Researcher: The target is a cupin type-2 domain-containing protein from the Terrabacteria group.

Target sequence: MTTPQIKVFRGEDHSQPDTEQTSGMSRQELAATASSWVGMVRISPGMVSGWHHQGDNDSYIYVVSGRARGEFGSGGKEHVEAGPGEVIHVPKHIVHREINPADQETLTFLVRVGLEPYVVNVDGPQG

Starting nanobody: QVQLQESGGGLVQPGGSLRLSCAASGSIDSITTVGWYRQDPGKGRELVALINFNDNPFYAGSVKGRFTISRDNAKNTVYLEMSSLKPEDTAVYYCNAVIIENDRVDGEFWGQGTQVTVSS

Co-folded model of the target and the binder:
């Protein structure tokens, strides 16, 4: 066990090039603990994610640039939209999907709090 | 109303190749984005590949470099070329078409699915 310390996580300290997990949605980890993940997420133009929830995790999404949009609720008919400087909170267990409907990249800073599973795919929106 | 019909699934050996097709009919002029999803029994549908309104393709990390999505607008058909297939690619594959208007999904359509089985 290591003694807890105050640390700075610098973007340039991560490997080059960034490890891309999905060509339409890339994630760059900045920091992680047993119960949290902090990183940058880039969402390509026209990306529509599958329907999913994050189990017992809360996510907080700060928009750095571009526009972030989520769909949720019964039949997928509810939505939120955020621009630079705004934060989206995605509560535990809520079925949702992410959309970038614009023709420019969206860049966000994501904090996820909780334990596995981090993503549980489902067939569609809440009935 | 948009109707989607998948074809091209089947049984293939590991390392093999398949080409899936998704033919669209009906009111197709406003389709913005087409994608392929796959589903294991008891799980939700997972995005495999998507081609957006600018004809830019996107791929799940697990298939990048092995699968290619393309669109033939003259035939209103989207293809998924699958190569170097692995047993973990076994799933029902679904075609998905969406209409994006006013910064939201304004219409969404699914095919009935086609089974891909990768087994030695």
């Amino acid at each position: 066990m290591t003694t807890p310390q105050i640390k700075v996580f610098r973007g340039e300290d991560h490997s080059q090039p960034d490890t891309e997990q999905t060509s339409g949605m890339s994630r760059q980890e900045l920091a992680a603990t047993a119960s949290s993940w902090v990183g940058m997420v880039r969402i390509s133009p026209g990306m529509v994610s599958g329907w999913h929830h994050q189990g017992d995790n809360d996510s907080y999404i700060y928009v750095v640039s571009g526009r972030a949009r989520g769909e949720f609720g019964s039949g997928g008919k509810e939505h939120v939209e955020a621009g630079p400087g705004e934060v989206i909170h995605v509560p535990k267990h809520i079925v949702h999907r992410e959309i970038n409907p614009a023709d420019q990249e969206t860049l966000t800073f994501l904090v996820r709090v909780g334990l596995e599973p981090y993503v549980v795919n489902v067939d569609g929106p809440q009935g | 109303q948009v109707q989607l019909q998948e074809s091209g699934g089947g049984l293939v050996q590991p390392g093999g190749s398949l080409r899936l097709s998704c033919a669209a009919s009906g009111s197709i002029d406003s389709i913005t984005t087409v994608g392929w999803y796959r589903q294991d029994p008891g799980k939700g549908r997972e995005l495999v590949a998507l081609i957006n309104f600018n004809d830019n393709p996107f791929y799940a990390g697990s298939v990048k470099g092995r699968f290619t999505i393309s669109r033939d607008n003259a035939k209103n058909t989207v293809y998924l070329e699958m190569s170097s297939l692995k047993p973990e690619d076994t799933a029902v594959y679904y075609c998905n078409a969406v209409i994006i208007e006013n910064d939201r999904v304004d219409g969404e359509f699914w095919g009935q699915g086609t089974q891909v089985t990768v087994s030695s």

Modeller: All structures and outcomes here are predictions, and none has been tested experimentally.

Researcher: Numbering each chain sequentially, what about V to W at position 105 of the nanobody? This CDR3 valine rests against target E71.

Modeller: It ranks far worse than the start, with no reliable binding pose. The large indole ring probably cannot fit against the target's strands here.

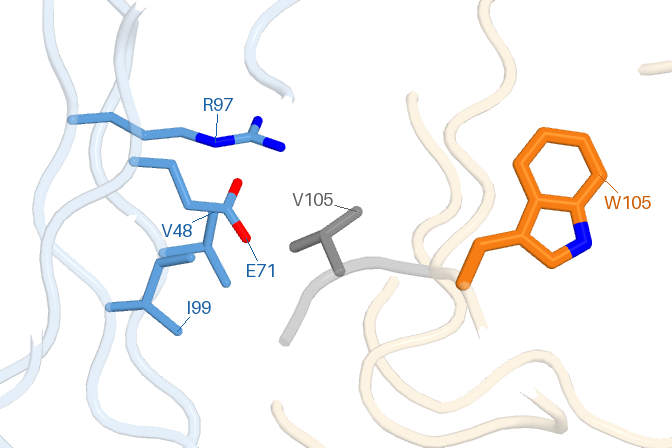
V to W at 105 on the earlier pose, near target E71, R97 and I99, with the old side chain gray, the new orange and the target blue. Each close-up shows one of several predicted models, with close polar atoms joined by dashes; the text follows the consensus of the predictions, so the two can differ.

Researcher: And L to V at 50, in CDR2? The leucine grazes target G46 and V48.

Modeller: The predicted effect is strongly negative, and the nanobody has no clear placement. Such light contacts hardly explain that, though leucine may help shape the binding face.

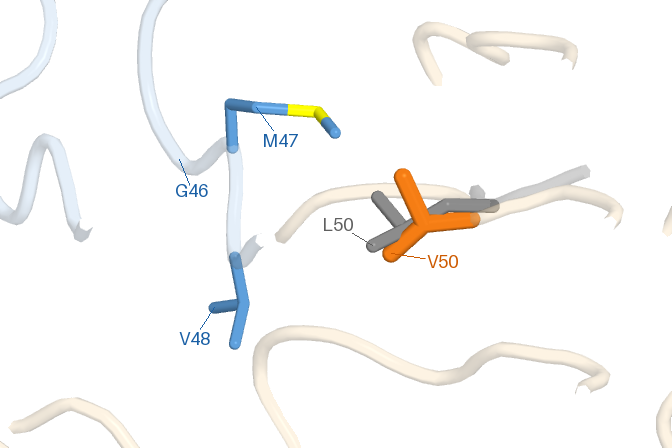
L to V at 50, beside target G46, M47 and V48.

Researcher: Take F to M at 53 with I to L at 100. F53 lies against target P45, G46, P101 and D103, and I100 against P101.

Modeller: The pair ranks worse. M53 only brushes target D103, while L100 shifts to G46 and V48. Losing a flat ring against these loops may be the cost, but neither edit is tested alone.

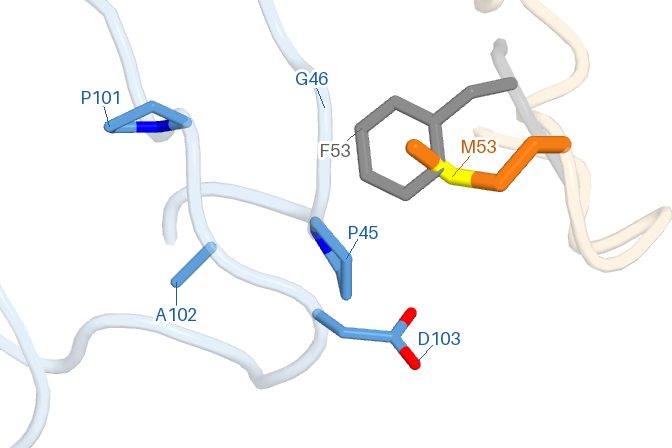
F to M at 53, with target P45, G46, P101 and D103.

Researcher: What about Y to S at 59 and R to K at 104? Y59 hydrogen-bonds through its backbone to target S23, and R104 skims target R69.

Modeller: This candidate ranks better and becomes the running best. S59 makes no lasting contact, and K104 lightly touches target R69 and E71, so the contacts leave the gain unexplained.

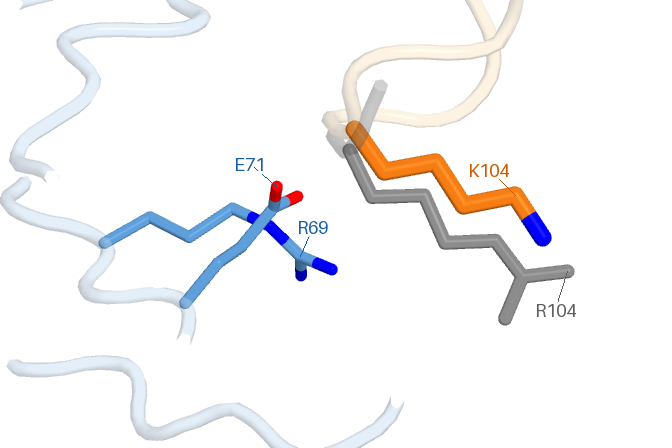
R to K at 104, near target R69 and E71.

Researcher: Next come N to L at 52, I to A at 100 and D to P at 103. N52 hydrogen-bonds to the backbone of target P45. I100 meets target G46, V48 and P101, while the binder's D103 touches P101 and forms a salt bridge with R67.

Modeller: Together they are computed to be very unfavorable, leaving the pose uncertain. Alanine offers less packing surface and proline constrains CDR3, and either could contribute.

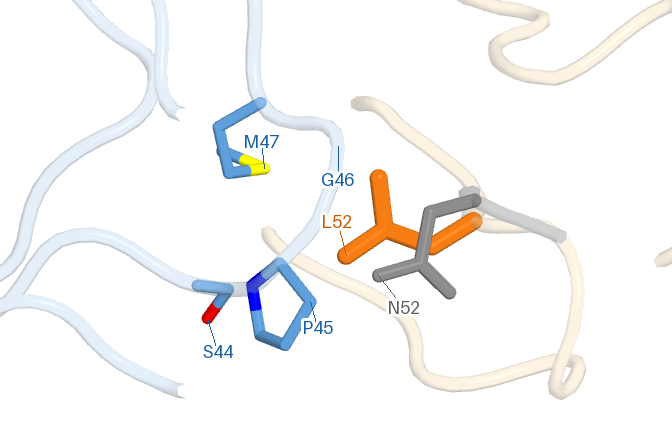
N to L at 52 on the earlier pose, by target P45, G46 and M47.

Researcher: How about T to K at 33 and K to R at 104? T33, in CDR1, hydrogen-bonds to target G46's backbone, and K104 grazes target R69 and E71.

Modeller: They rank far worse, without a dependable pose. Arginine is compatible with docking in the starting design, so I suspect the long lysine at 33.

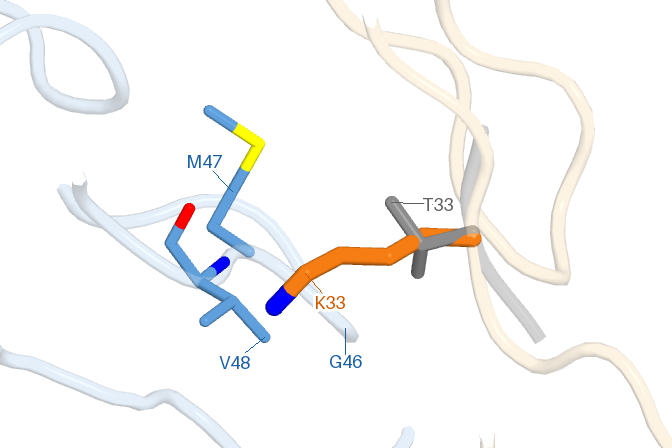
T to K at 33 on the earlier pose, facing target G46, M47 and V48.

Researcher: Consider T to Q at 33, N to G at 52 and F to Y at 53. The first two bond to the target backbone at G46 and P45, and F53 contacts target P45 and D103.

Modeller: The predicted effect is negative. Q33 bonds to target V48's backbone instead, G52 loses contact, and Y53 adds target G46. The binder's G44 also gains a backbone bond with target N121. These gains apparently fail to offset the losses.

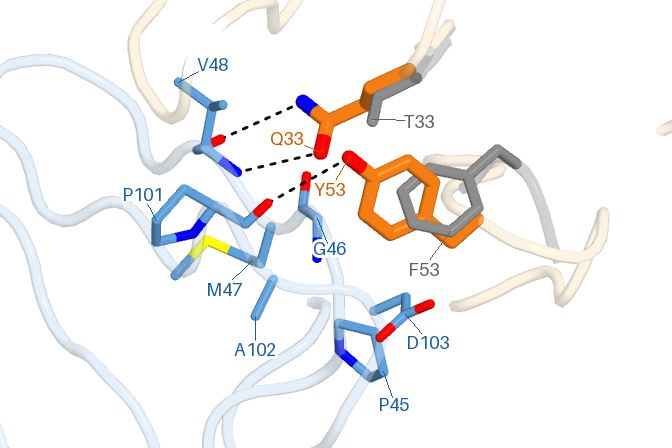
F to Y at 53 and T to Q at 33, among target P45, G46, V48 and D103.

Researcher: And L to F at 50 with E to Y at 108? L50 now sits against target M47, and E108 forms a salt bridge with target R97.

Modeller: This ranks far below the running best, and no convincing complex emerges. Altered packing at 50, the lost charge pair, or both could be responsible.

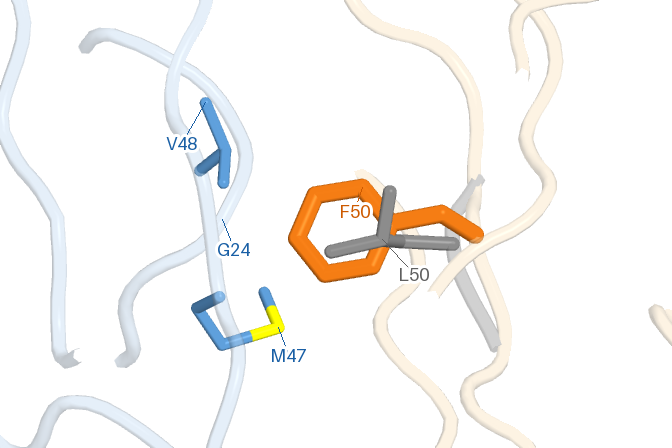
L to F at 50 on the earlier pose, near target G24, M47 and V48.

Researcher: What of N to K at 56, F to S at 58 and D to L at 103? N56 has no stable contact, F58 leans on target G24 and M47, and the binder's D103 has its R67 salt bridge and P101 contact.

Modeller: The set is computed to be favorable, and all three edits carry forward. K56 stays free, S58 hydrogen-bonds to target G24's backbone, and L103 nestles against target R67 and P101. The salt bridge is dispensable here, perhaps because leucine suits proline's ring and arginine's hydrocarbon stem. No single edit can take the credit.

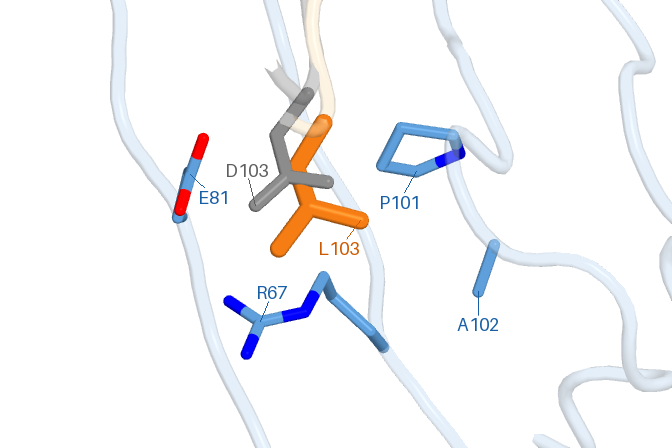
D to L at 103, beside target R67 and P101.

Researcher: Suppose N to T at 52 comes alone. The asparagine still bonds to target P45's backbone.

Modeller: That ranks better, giving a new running best. T52 trades the hydrogen bond for packing on target G46. A compact, branched side chain plausibly fits well against a glycine.

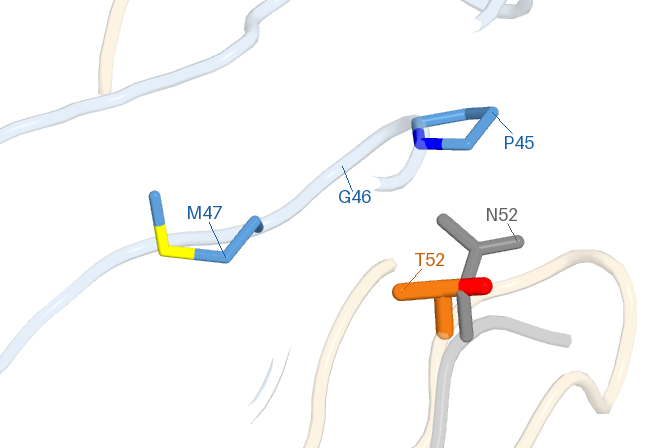
N to T at 52, with target P45, G46 and M47.

Researcher: Now T to N at 33, V to S at 98 and V to T at 105. T33 bonds to target G46, V98 brushes target V48, and V105 now rests on target I99.

Modeller: The predicted effect is sharply negative, with no trustworthy pose. Making both valines polar may weaken nonpolar packing, although the edit at 33 could matter too.

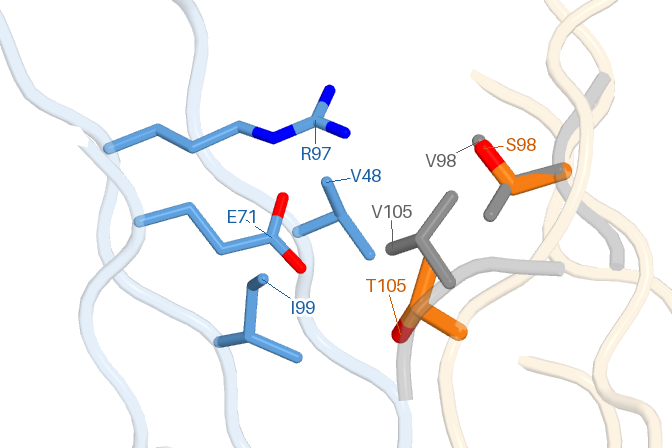
V to T at 105 and V to S at 98 on the earlier pose, near target V48 and I99.

Researcher: What about S to Y at 59 and K to Y at 104? S59 skims target E20 and S23, and K104 skims R69 and P101.

Modeller: The candidate ranks far worse. Y59 just reaches target S23, and Y104 packs against R69. The binder's F53, V98 and L103 gain contacts with target G46, V48 and A102, respectively. The added packing does not explain the drop.

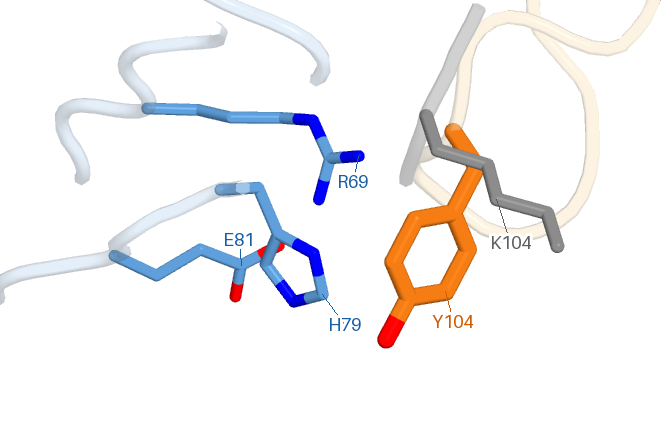
K to Y at 104, near target R69, H79 and E81.

Researcher: And T to S at 33 with K to R at 104? T33 has its G46 backbone bond, and K104 its light contacts with target R69 and P101.

Modeller: These are computed to be unfavorable. R104 keeps similar contacts, but S33 loses the bond and merely grazes target G46. Threonine's methyl group may help aim its hydroxyl, though arginine could share the blame.

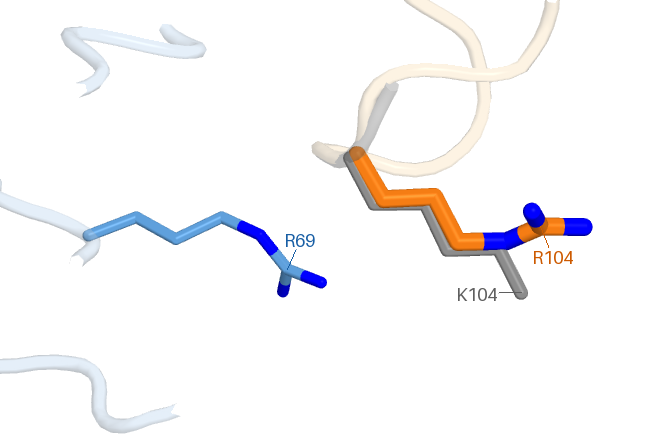
K to R at 104, next to target R69.

Researcher: Take S to Y at 58, K to W at 104 and E to Q at 108. S58 bonds to target G24, K104 brushes R69 and P101, and E108 pairs with R97.

Modeller: They rank much worse, and the docking becomes unreliable. Added bulk and the loss of the charge facing target R97 are both plausible causes.

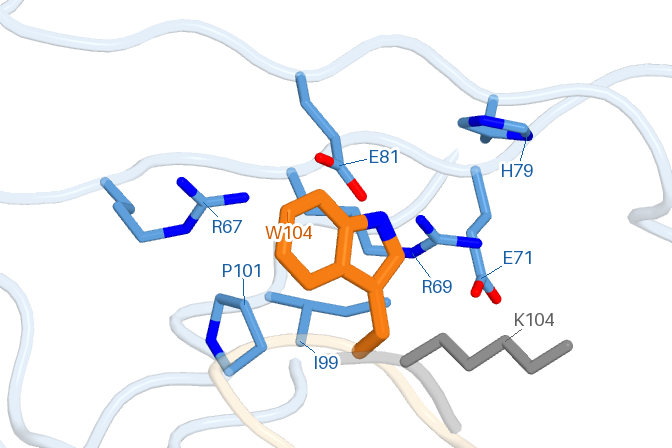
K to W at 104 on the earlier pose, among target R67, R69, E71 and P101.

Researcher: How about T to P at 33, I to H at 100 and L to P at 103? T33 bonds to target G46, I100 lies on G46 and P101, and L103 on R67 and P101.

Modeller: The predicted effect is heavily negative, with no settled pose. Proline lacks threonine's hydroxyl and may distort either loop, while histidine brings polarity to a nonpolar contact.

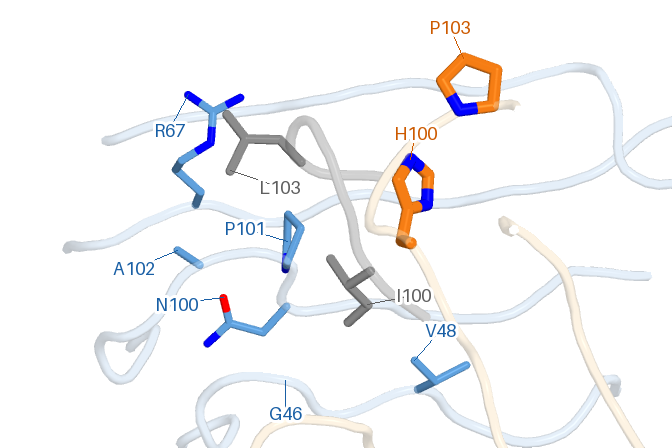
I to H at 100 and L to P at 103 on the earlier pose, by target G46, R67 and P101.

Researcher: And L to V at 50 with T to I at 52? They touch target M47 and G46, respectively.

Modeller: This pair is computed to be highly unfavorable. V50 contacts target S23, and I52 covers G46 and M47. The binder's T33 loses its G46 bond, and F53 comes off target D103. Valine at 50 also fares badly alone, so isoleucine need not be at fault.

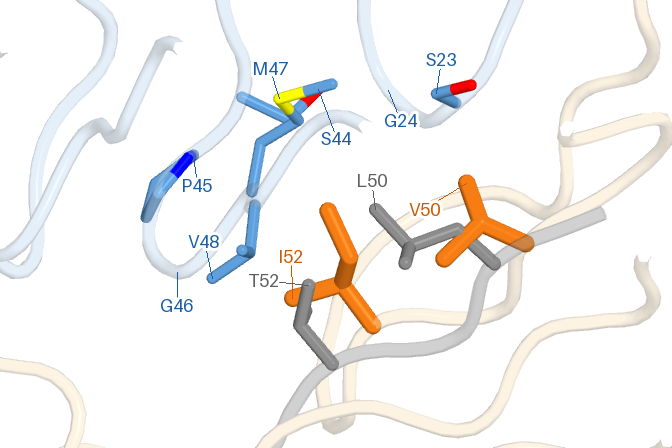
T to I at 52 and L to V at 50, near target S23, G46 and M47.

Researcher: Which design comes out on top?

Modeller: The candidate that introduces T52, which also carries K56, S58, S59, L103 and K104. It ranks far better than the start, with a confidently predicted interface.

Final sequence: QVQLQESGGGLVQPGGSLRLSCAASGSIDSITTVGWYRQDPGKGRELVALITFNDKPSSAGSVKGRFTISRDNAKNTVYLEMSSLKPEDTAVYYCNAVIIENLKVDGEFWGQGTQVTVSS

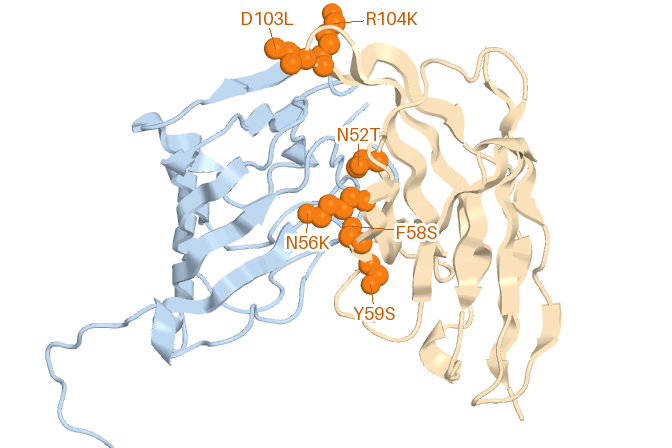
The whole final complex, with the target pale blue, the binder pale orange and side chains that differ from the start as orange spheres.

Researcher: So what does this target want from a binder?

Modeller: The predictions favor a close fit around the target's G46 loop: threonine at 33 for a backbone hydrogen bond, threonine at 52 for compact packing, and leucine at 50 against M47. They favor nonpolar side chains around target P101, with F53 near target D103, I100 and L103 on the proline, and a small valine at 105 against I99.

Polar contacts complete the modelled interface. The binder's E108 pairs with target R97, S58 bonds to G24, framework backbone groups hold E20 and S23, and Q39 and R45 engage D123.

The clearest things to avoid are tryptophan at 105 and valine at 50. Replacing T33 or E108, or putting proline at 103 or an aromatic at 104, also fares poorly, though only ever alongside other edits.